Mutations in a minibinder designed against Penaeus vannamei mannose-binding protein

Target, mannose-binding protein from Penaeus vannamei: MKVLLFLTVVAVALGDDDVVDEDRGDSEYHFAWLHDGGRTYDWQGANSYCSSLGRGWKGISIETREENDFVTDVIEHHELPWVWTGGQRRGRDFVWPSGARFVGLNWSHTGGKKQPQPDNREQGGENCVAVLNDFYDDGVRWHDIACHHEKSIICERDD

Starting binder: NEIYQTLERIYNILNRMYQEAYRRYAKHGSEEDEELMQLLKQMMKVVKEKMKETEEEMEEQSQ

Predicted structure:
Amino acid sequence: MKVLLFLTVVAVALGDDDVVDEDRGDSEYHFAWLHDGGRTYDWQGANSYCSSLGRGWKGISIETREENDFVTDVIEHHELPWVWTGGQRRGRDFVWPSGARFVGLNWSHTGGKKQPQPDNREQGGENCVAVLNDFYDDGVRWHDIACHHEKSIICERDD
Amino acid sequence: NEIYQTLERIYNILNRMYQEAYRRYAKHGSEEDEELMQLLKQMMKVVKEKMKETEEEMEEQSQ
């Protein structure tokens, strides 16, 4: 029946395939800016957006050098100025939503001497982790930023 | 600082406009979109530099 075939094609076009933008074996990724008209959020809102995608979706945890290289390529390919991650300060330490040990693989050392320790250049402290695209002439690097700044986000689901 | 926050919002808006112009240019190849992309890149560069200047002023005043 032609009607049944038509419904199948429409269902596939509107299915869950739109949620996963990239599948890298261990993780699936969603690039928010491709789906929300370029909307930006503070850190909490960006991470809530990721949770709203469904079970297991969180702001990205950048746990390996290979994953950092992937994120770098995505940001450069899309010419994004910055994105939020799921990383945030808890007490004196930074944490990932995955629960993995936070290793500062790509902190900027030149764009204001960013370190895992507090850099309170802005009101309210700098407690949230973003990836900035060469903003301080330092390459694509991690920065601790005040959480009220508005950025897009990369979401991740492990499996 | 309200000035920095405003500049950041402007930068995000300019980047979104750039992405939209790029998509149209990739599809249609119009001179108008190419000129718009060039203008938006120039505007983003100016805004970026002003953001860095504003940030430096904030750091000096907080000492």
């Amino acid at each position: 029946m032609k009607v049944l075939l038509f419904l199948t094609v429409v269902a596939v076009a509107l299915g869950d395939d739109d949620v996963v933008d990239e599948d890298r074996g261990d993780s699936e990724y969603h690039f928010a800016w491709l789906h929300d008209g370029g909307r930006t959020y503070d850190w909490q809102g960006a991470n809530s957006y990721c949770s709203s995608l469904g079970r297991g979706w969180k702001g990205i945890s950048i746990e390996t050098r290979e994953e950092n290289d992937f994120v770098t390529d995505v940001i450069e390919h899309h010419e994004l100025p910055w994105v939020w991650t799921g990383g945030q300060r808890r007490g004196r330490d930074f944490v990932w939503p995955s629960g993995a040990r936070f290793v500062g693989l790509n902190w900027s050392h030149t764009g204001g001497k960013k370190q895992p320790q507090p850099d309170n250049r802005e009101q309210g402290g700098e407690n949230c982790v973003a990836v900035l695209n060469d903003f301080y002439d330092d390459g694509v690097r991690w920065h601790d930023i005040a959480c009220h700044h508005e950025k897009s986000i990369i979401c991740e689901r492990d499996d | 600082n309200e000035i920095y926050q405003t500049l950041e919002r402007i930068y995000n808006i300019l980047n979104r406009m750039y992405q939209e112009a790029y998509r149209r240019y990739a599809k249609h190849g119009s001179e108008e979109d190419e000129e718009l992309m060039q203008l938006l890149k120039q505007m983003m560069k100016v805004v970026k530099e002003k953001m860095k200047e504003t940030e430096e002023e904030m750091e000096e005043q907080s000492q």

All structures and effects on binding reported here were computed, not measured.

(1) With R23Q+E59M, predicted binding stayed put, and the starting binder remained the template. Binder position 23, in helix 1, only grazed target Leu34 as either arginine or glutamine. In helix 2, Glu59 had formed a salt bridge with target Arg121, whereas the uncharged Met59 merely brushed target Gly112 and Lys114. That salt bridge appeared dispensable.

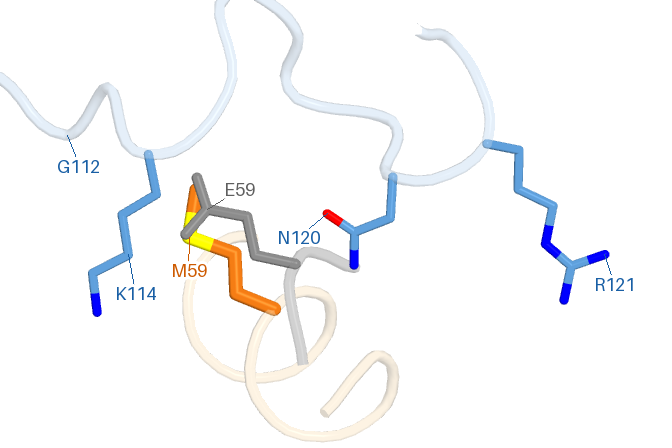
E59M near target Gly112, Lys114 and Arg121, with the old side chain in gray, the new one in orange and target residues in blue. Only one of the repeated predictions is pictured each time, with dashes for its possible hydrogen bonds; only those that persist from model to model count as bonds in the text.

(2) The N15Y+K41F variant was predicted to bind worse and was discarded. Binder Asn15 had hydrogen-bonded to the backbone of target Glu79 and rested against Pro81, while binder Lys41 lay just within reach of Glu79. The candidate could not be placed reliably on the target, so neither new aromatic side chain could be singled out as the cause.

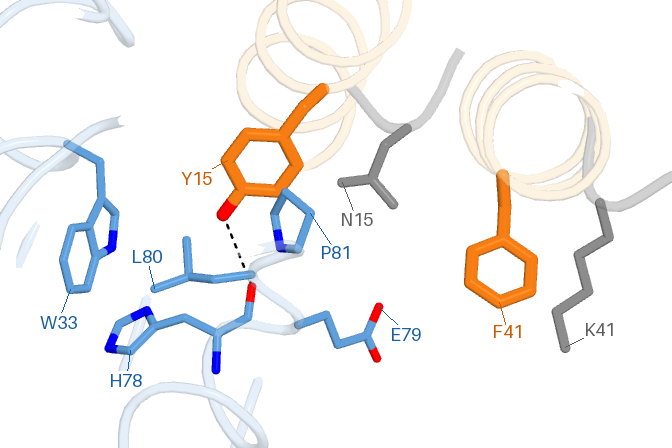
N15Y+K41F with target Trp33 and His78 through Pro81.

(3) The complex bearing R23H was likely no different in strength from that of the template, which was retained. Binder Arg23 had made marginal contact with target Leu34, and histidine made none that persisted. As in candidate 1, the arginine seemed to contribute little.

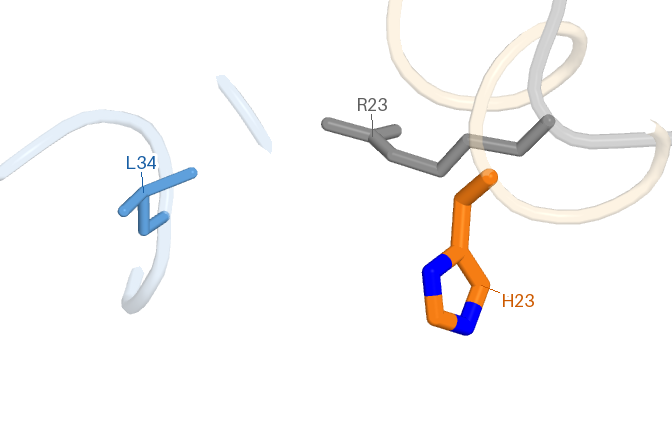
R23H beside target Leu34.

(4) The predicted effect of Y18A was neutral, and it was not adopted. The ring of binder Tyr18 had lain against target Glu79, a contact that disappeared with alanine. Touching the target evidently did not make this large side chain important.

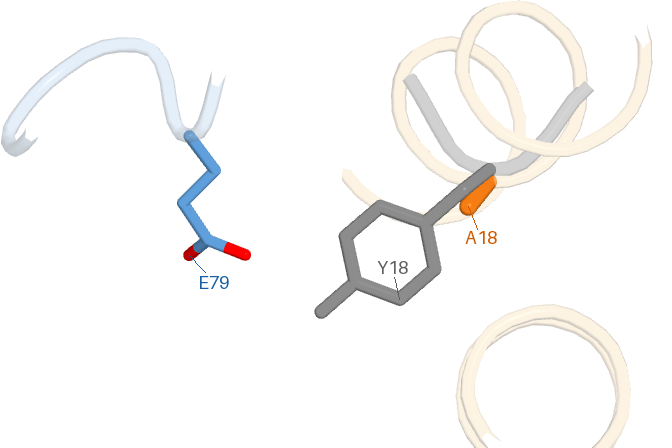
Y18A beside target Glu79.

(5) The N15Y+E55D candidate was expected to bind about as tightly as the template and did not replace it. Binder Tyr15 hydrogen-bonded to the backbone of target His78 instead of Glu79, and lay along Glu79, Leu80 and Pro81. The shorter binder Asp55 kept a hydrogen bond to target Tyr136 but lost the packing against it and the salt bridge to Arg121. A gain and a loss may have cancelled. Tyrosine could at least be accommodated at position 15, which cast some suspicion on K41F in candidate 2.

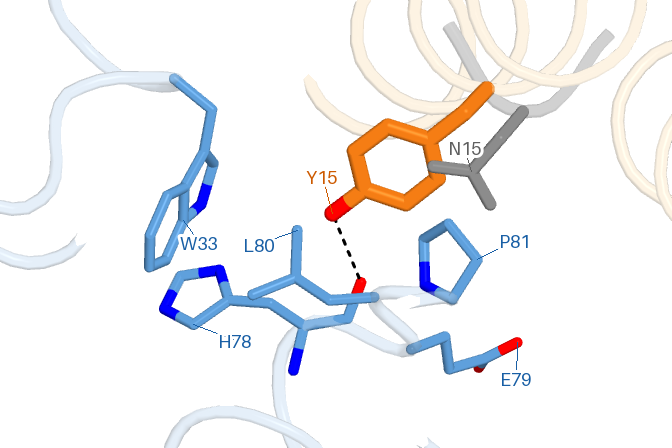
N15Y with target Trp33 and His78 through Pro81.

(6) With M51A+K52I, predicted binding went down, and the pair was dropped. Both binder residues, in helix 2, had leaned on target Phe135. Lys52 had also bonded to the Phe135 backbone, packed against Tyr136 and paired with Asp137. No dependable model of the complex emerged. Alanine offers less nonpolar surface and isoleucine has no side-chain hydrogen-bond donor, so either change could have contributed.

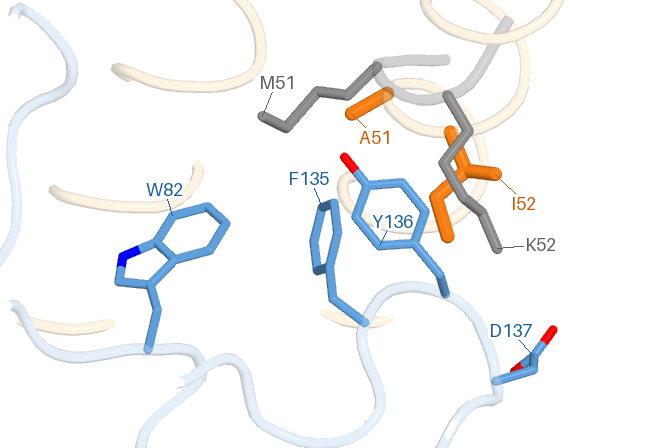
M51A+K52I with target Trp82, Phe135, Tyr136 and Asp137.

(7) The K52H variant was predicted to bind better and became the template. Binder His52 preserved the hydrogen bond to the backbone of target Phe135 and the packing against Phe135 and Tyr136, but gave up the salt bridge to Asp137. An imidazole ring may suit these aromatic neighbors better than a flexible lysine while still donating a hydrogen bond, although the contacts alone did not explain the gain.

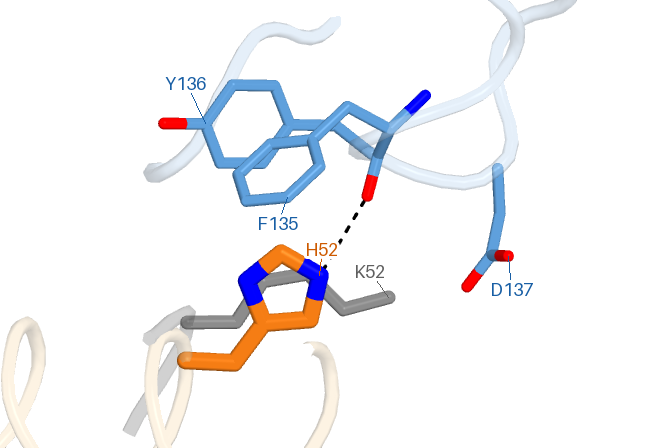
K52H with target Phe135, Tyr136 and Asp137.

(8) The complex bearing Q5D was likely tighter than that of the template, and the mutation was carried forward with K52H. Near the start of helix 1, binder Gln5 had scarcely reached target His148, whereas Asp5 formed a hydrogen bond with it. A carboxylate is a good acceptor for a histidine NH, which plausibly accounted for the benefit. The salt bridge between binder Glu55 and target Arg121 also reappeared in this model.

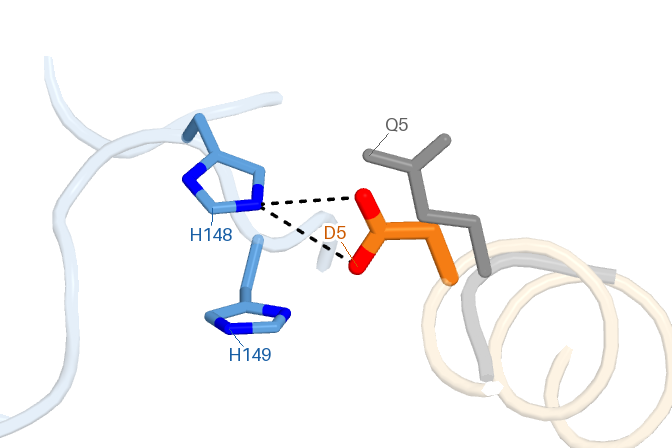
Q5D with target His148 and His149.

(9) E60A was neutral in the prediction and was set aside. Binder position 60, near the end of helix 2, had no lasting contact with the target as either glutamate or alanine.

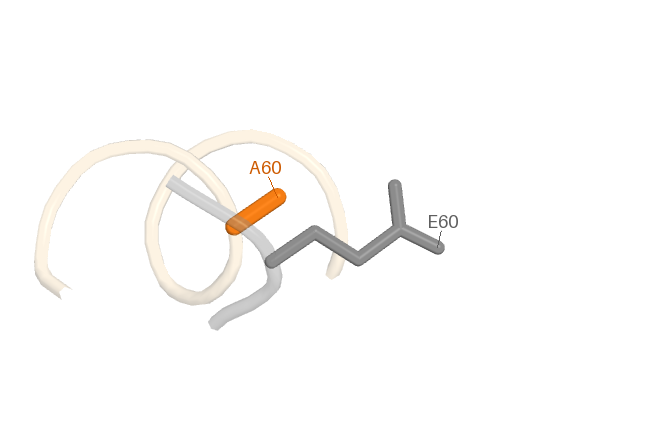
E60A, with no target residue close enough to be drawn.

(10) The N15F candidate was expected to bind far less tightly than the template and was rejected. Binder Asn15 had rested on target Pro81, and phenylalanine added contacts with Trp33 and Leu80. Elsewhere, however, binder Glu8 and Asn12 lost their packing against target Trp82, and the Glu55 salt bridge to Arg121 broke. The ring may have shifted the helix at the expense of these contacts. Bulk alone was an insufficient explanation, since tyrosine had been tolerated in candidate 5, where it made a hydrogen bond that phenylalanine cannot.

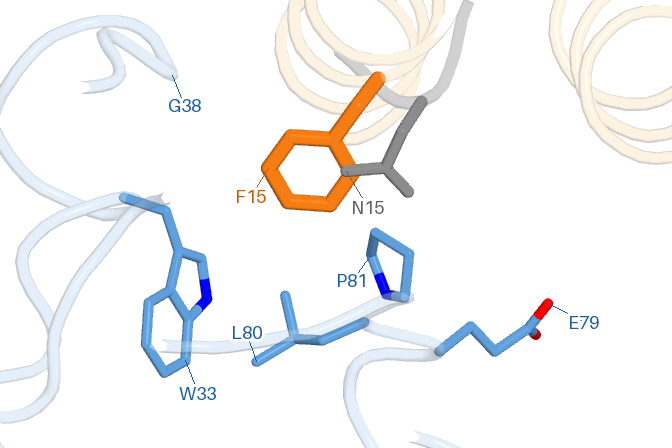
N15F with target Trp33, Glu79, Leu80 and Pro81.

(11) With N1S+E57I, predicted binding was essentially unchanged, as was the template. Neither the binder's first residue nor position 57 in helix 2 engaged the target consistently, before or after mutation.

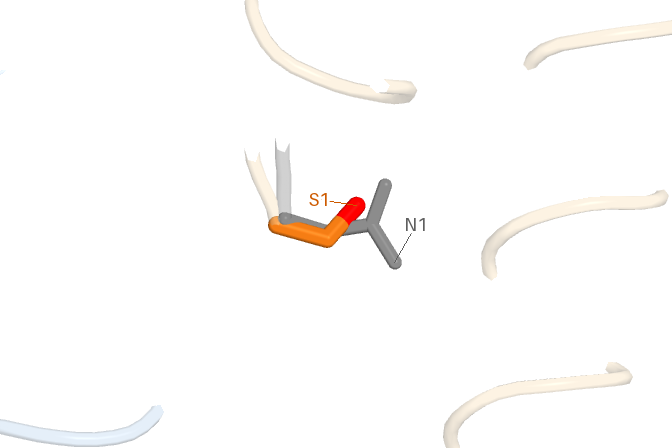
N1S, with no target residue near enough to be shown.

(12) The M51S+M58I variant was predicted to bind far worse and was not kept. Binder Met51 had packed against target Phe135, while Met58 had no stable contact with the target. The mutant's placement was too uncertain to assign new contacts. Together with candidate 6, this suggested that Phe135 needs a sizeable nonpolar partner at position 51, although neither candidate changed that position alone.

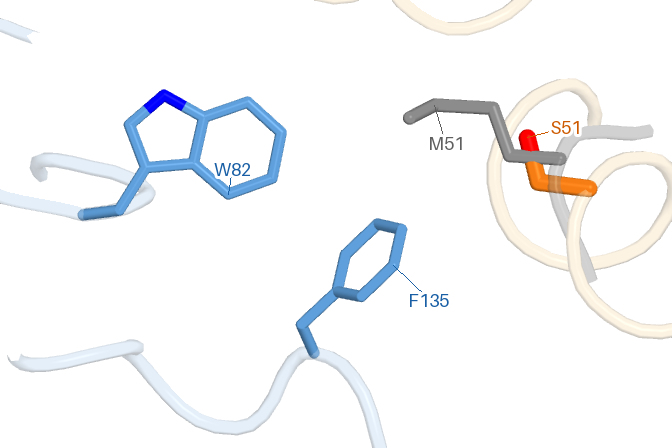
M51S with target Trp82 and Phe135.

(13) The complex bearing E59Y was likely as tight as that of the template, which stayed in place. Binder Glu59 by now only skimmed target Arg121, and tyrosine did the same, in keeping with a peripheral position.

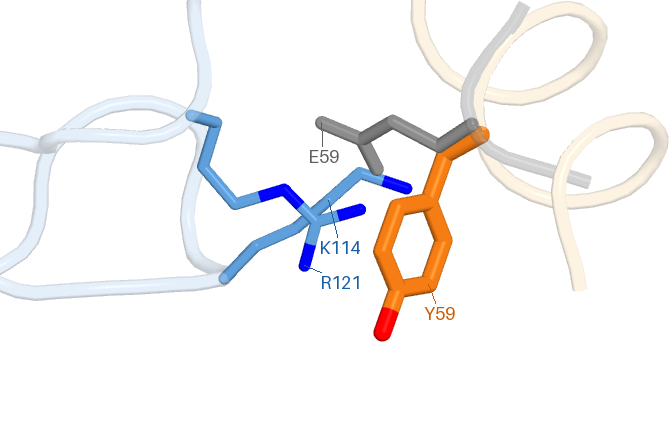
E59Y with target Lys114 and Arg121.

(14) The computed verdict on E2I+Y22R was favorable, and both mutations entered the template. Binder position 2 stayed clear of the target. Tyr22 had likewise made no persistent contact, but Arg22 hydrogen-bonded to the backbone of target His77, lay against His78 and Glu79, and formed a salt bridge with Glu79. Binder Arg16 also gained a hydrogen bond to the backbone of target Gly38. A long, positive side chain suits an acidic residue with backbone carbonyls nearby, making Y22R the likelier contributor, but it was not tested alone.

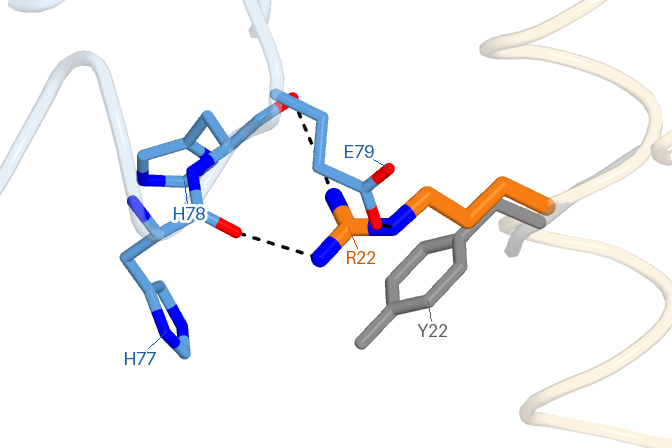
Y22R with target His77, His78 and Glu79.

(15) The N1S+Y11F candidate was expected to bind about as tightly as the template and was not taken further. Binder position 1 again stayed away from the target. Binder Tyr11 had contacted target Pro81, Trp82 and Phe135, and phenylalanine retained the first two, suggesting that the hydroxyl added little.

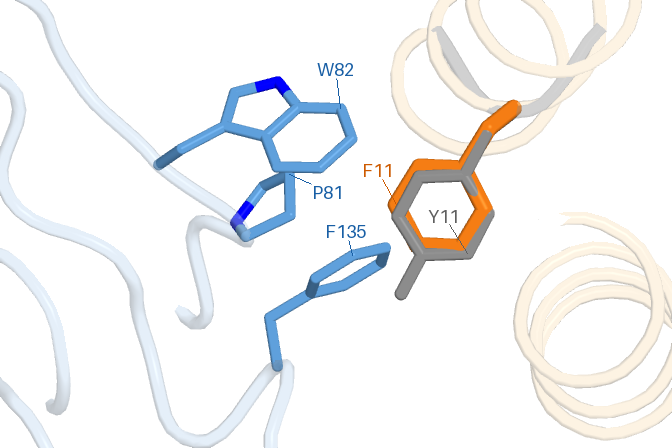
Y11F with target Pro81, Trp82 and Phe135.

(16) With E56D+E59Y, predicted binding held level, and neither mutation was retained. Binder residues Glu56 and Glu59 had no regular contact with the target in this template. Asp56 gained none, and Tyr59 only brushed target Pro116.

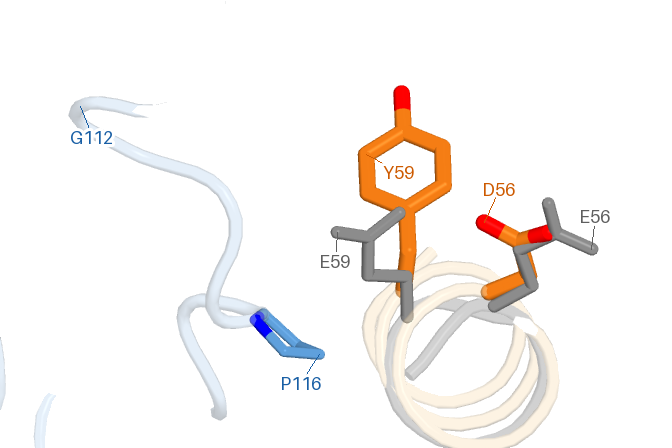
E56D+E59Y with target Gly112 and Pro116.

(17) The Y11F single variant was predicted to bind no differently, so the template kept its tyrosine. As in candidate 15, binder Phe11 lost touch with target Phe135 but stayed against Pro81 and Trp82, nonpolar surfaces that either aromatic ring can cover.

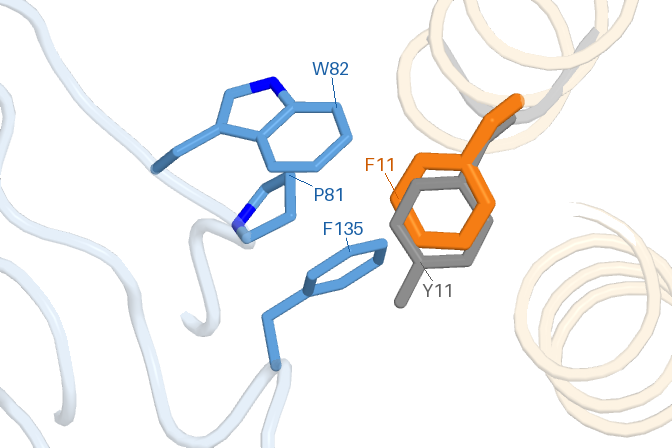
Y11F alone, with target Pro81, Trp82 and Phe135.

(18) The complex bearing N1S alone was likely unchanged in strength, and the template stood. Neither side chain at the binder's N-terminus held a contact with the target, consistent with candidates 11 and 15.

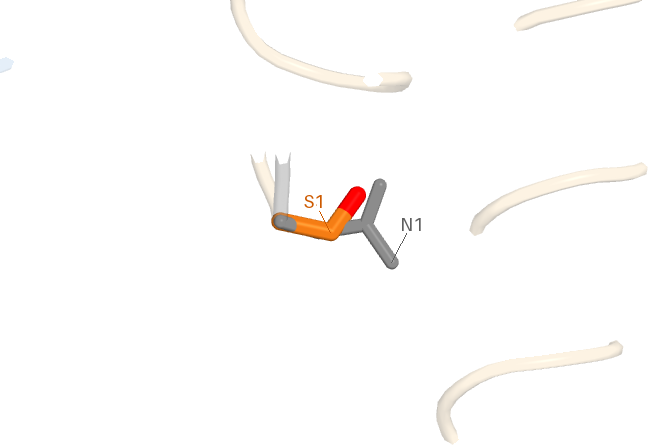
N1S alone, with no target residue within drawing range.

(19) E8I+H52I was unfavorable in the prediction and was left out. Binder Glu8 had packed against target Trp82 and His149, hydrogen-bonded to His149 and formed a salt bridge with Lys151. Ile8 kept only the His149 packing. Binder Ile52 still touched target Phe135 and Tyr136 but lost the backbone hydrogen bond. A new contact between binder Met51 and target Trp82 apparently did not compensate. The lost polar interactions were a plausible cause, though the two mutations could not be separated.

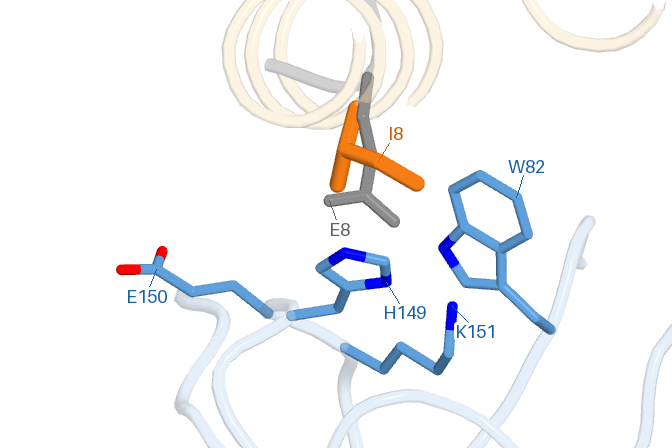
E8I with target Trp82, His149, Glu150 and Lys151.

The best design was candidate 14, which carried E2I+Q5D+Y22R+K52H. It was predicted to bind far better than the starting binder, with a confidently modelled interface.

Final binder: NIIYDTLERIYNILNRMYQEARRRYAKHGSEEDEELMQLLKQMMKVVKEKMHETEEEMEEQSQ

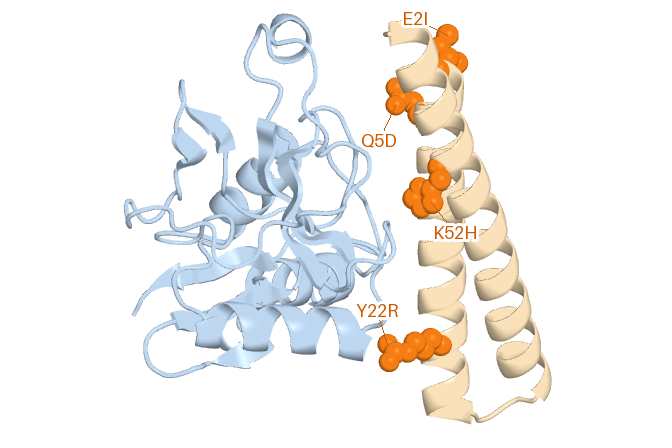
The whole final complex, with the target in pale blue, the binder in pale orange and the side chains that differ from the start as orange spheres.

Along helix 1, the predictions favored polar side chains matched to the target's polar groups: Glu8 facing target His149 and Lys151, and Asn12 bonding to target Trp82 and the Glu150 backbone. Aspartate was favored at binder position 5, although its bond to target His148 was not evident in the final model. Either tyrosine or phenylalanine served at binder position 11 over target Pro81 and Trp82. Binder Arg22, introduced together with Ile2, joined Gln19 and Lys41 in engaging the target stretch from His77 to Glu79.

On helix 2, the predictions favored covering target Phe135 and Tyr136 with a substantial nonpolar residue such as Met51 and a ring able to donate a hydrogen bond, such as His52, flanked by binder Lys48 and Glu55. They argued against phenylalanine at binder position 15 and, on the evidence of paired mutations only, against small residues at 51, isoleucine at 8 or 52, and phenylalanine at 41. The substitutions tried at binder positions 1, 18, 23, 56, 57, 59 and 60 made little predicted difference.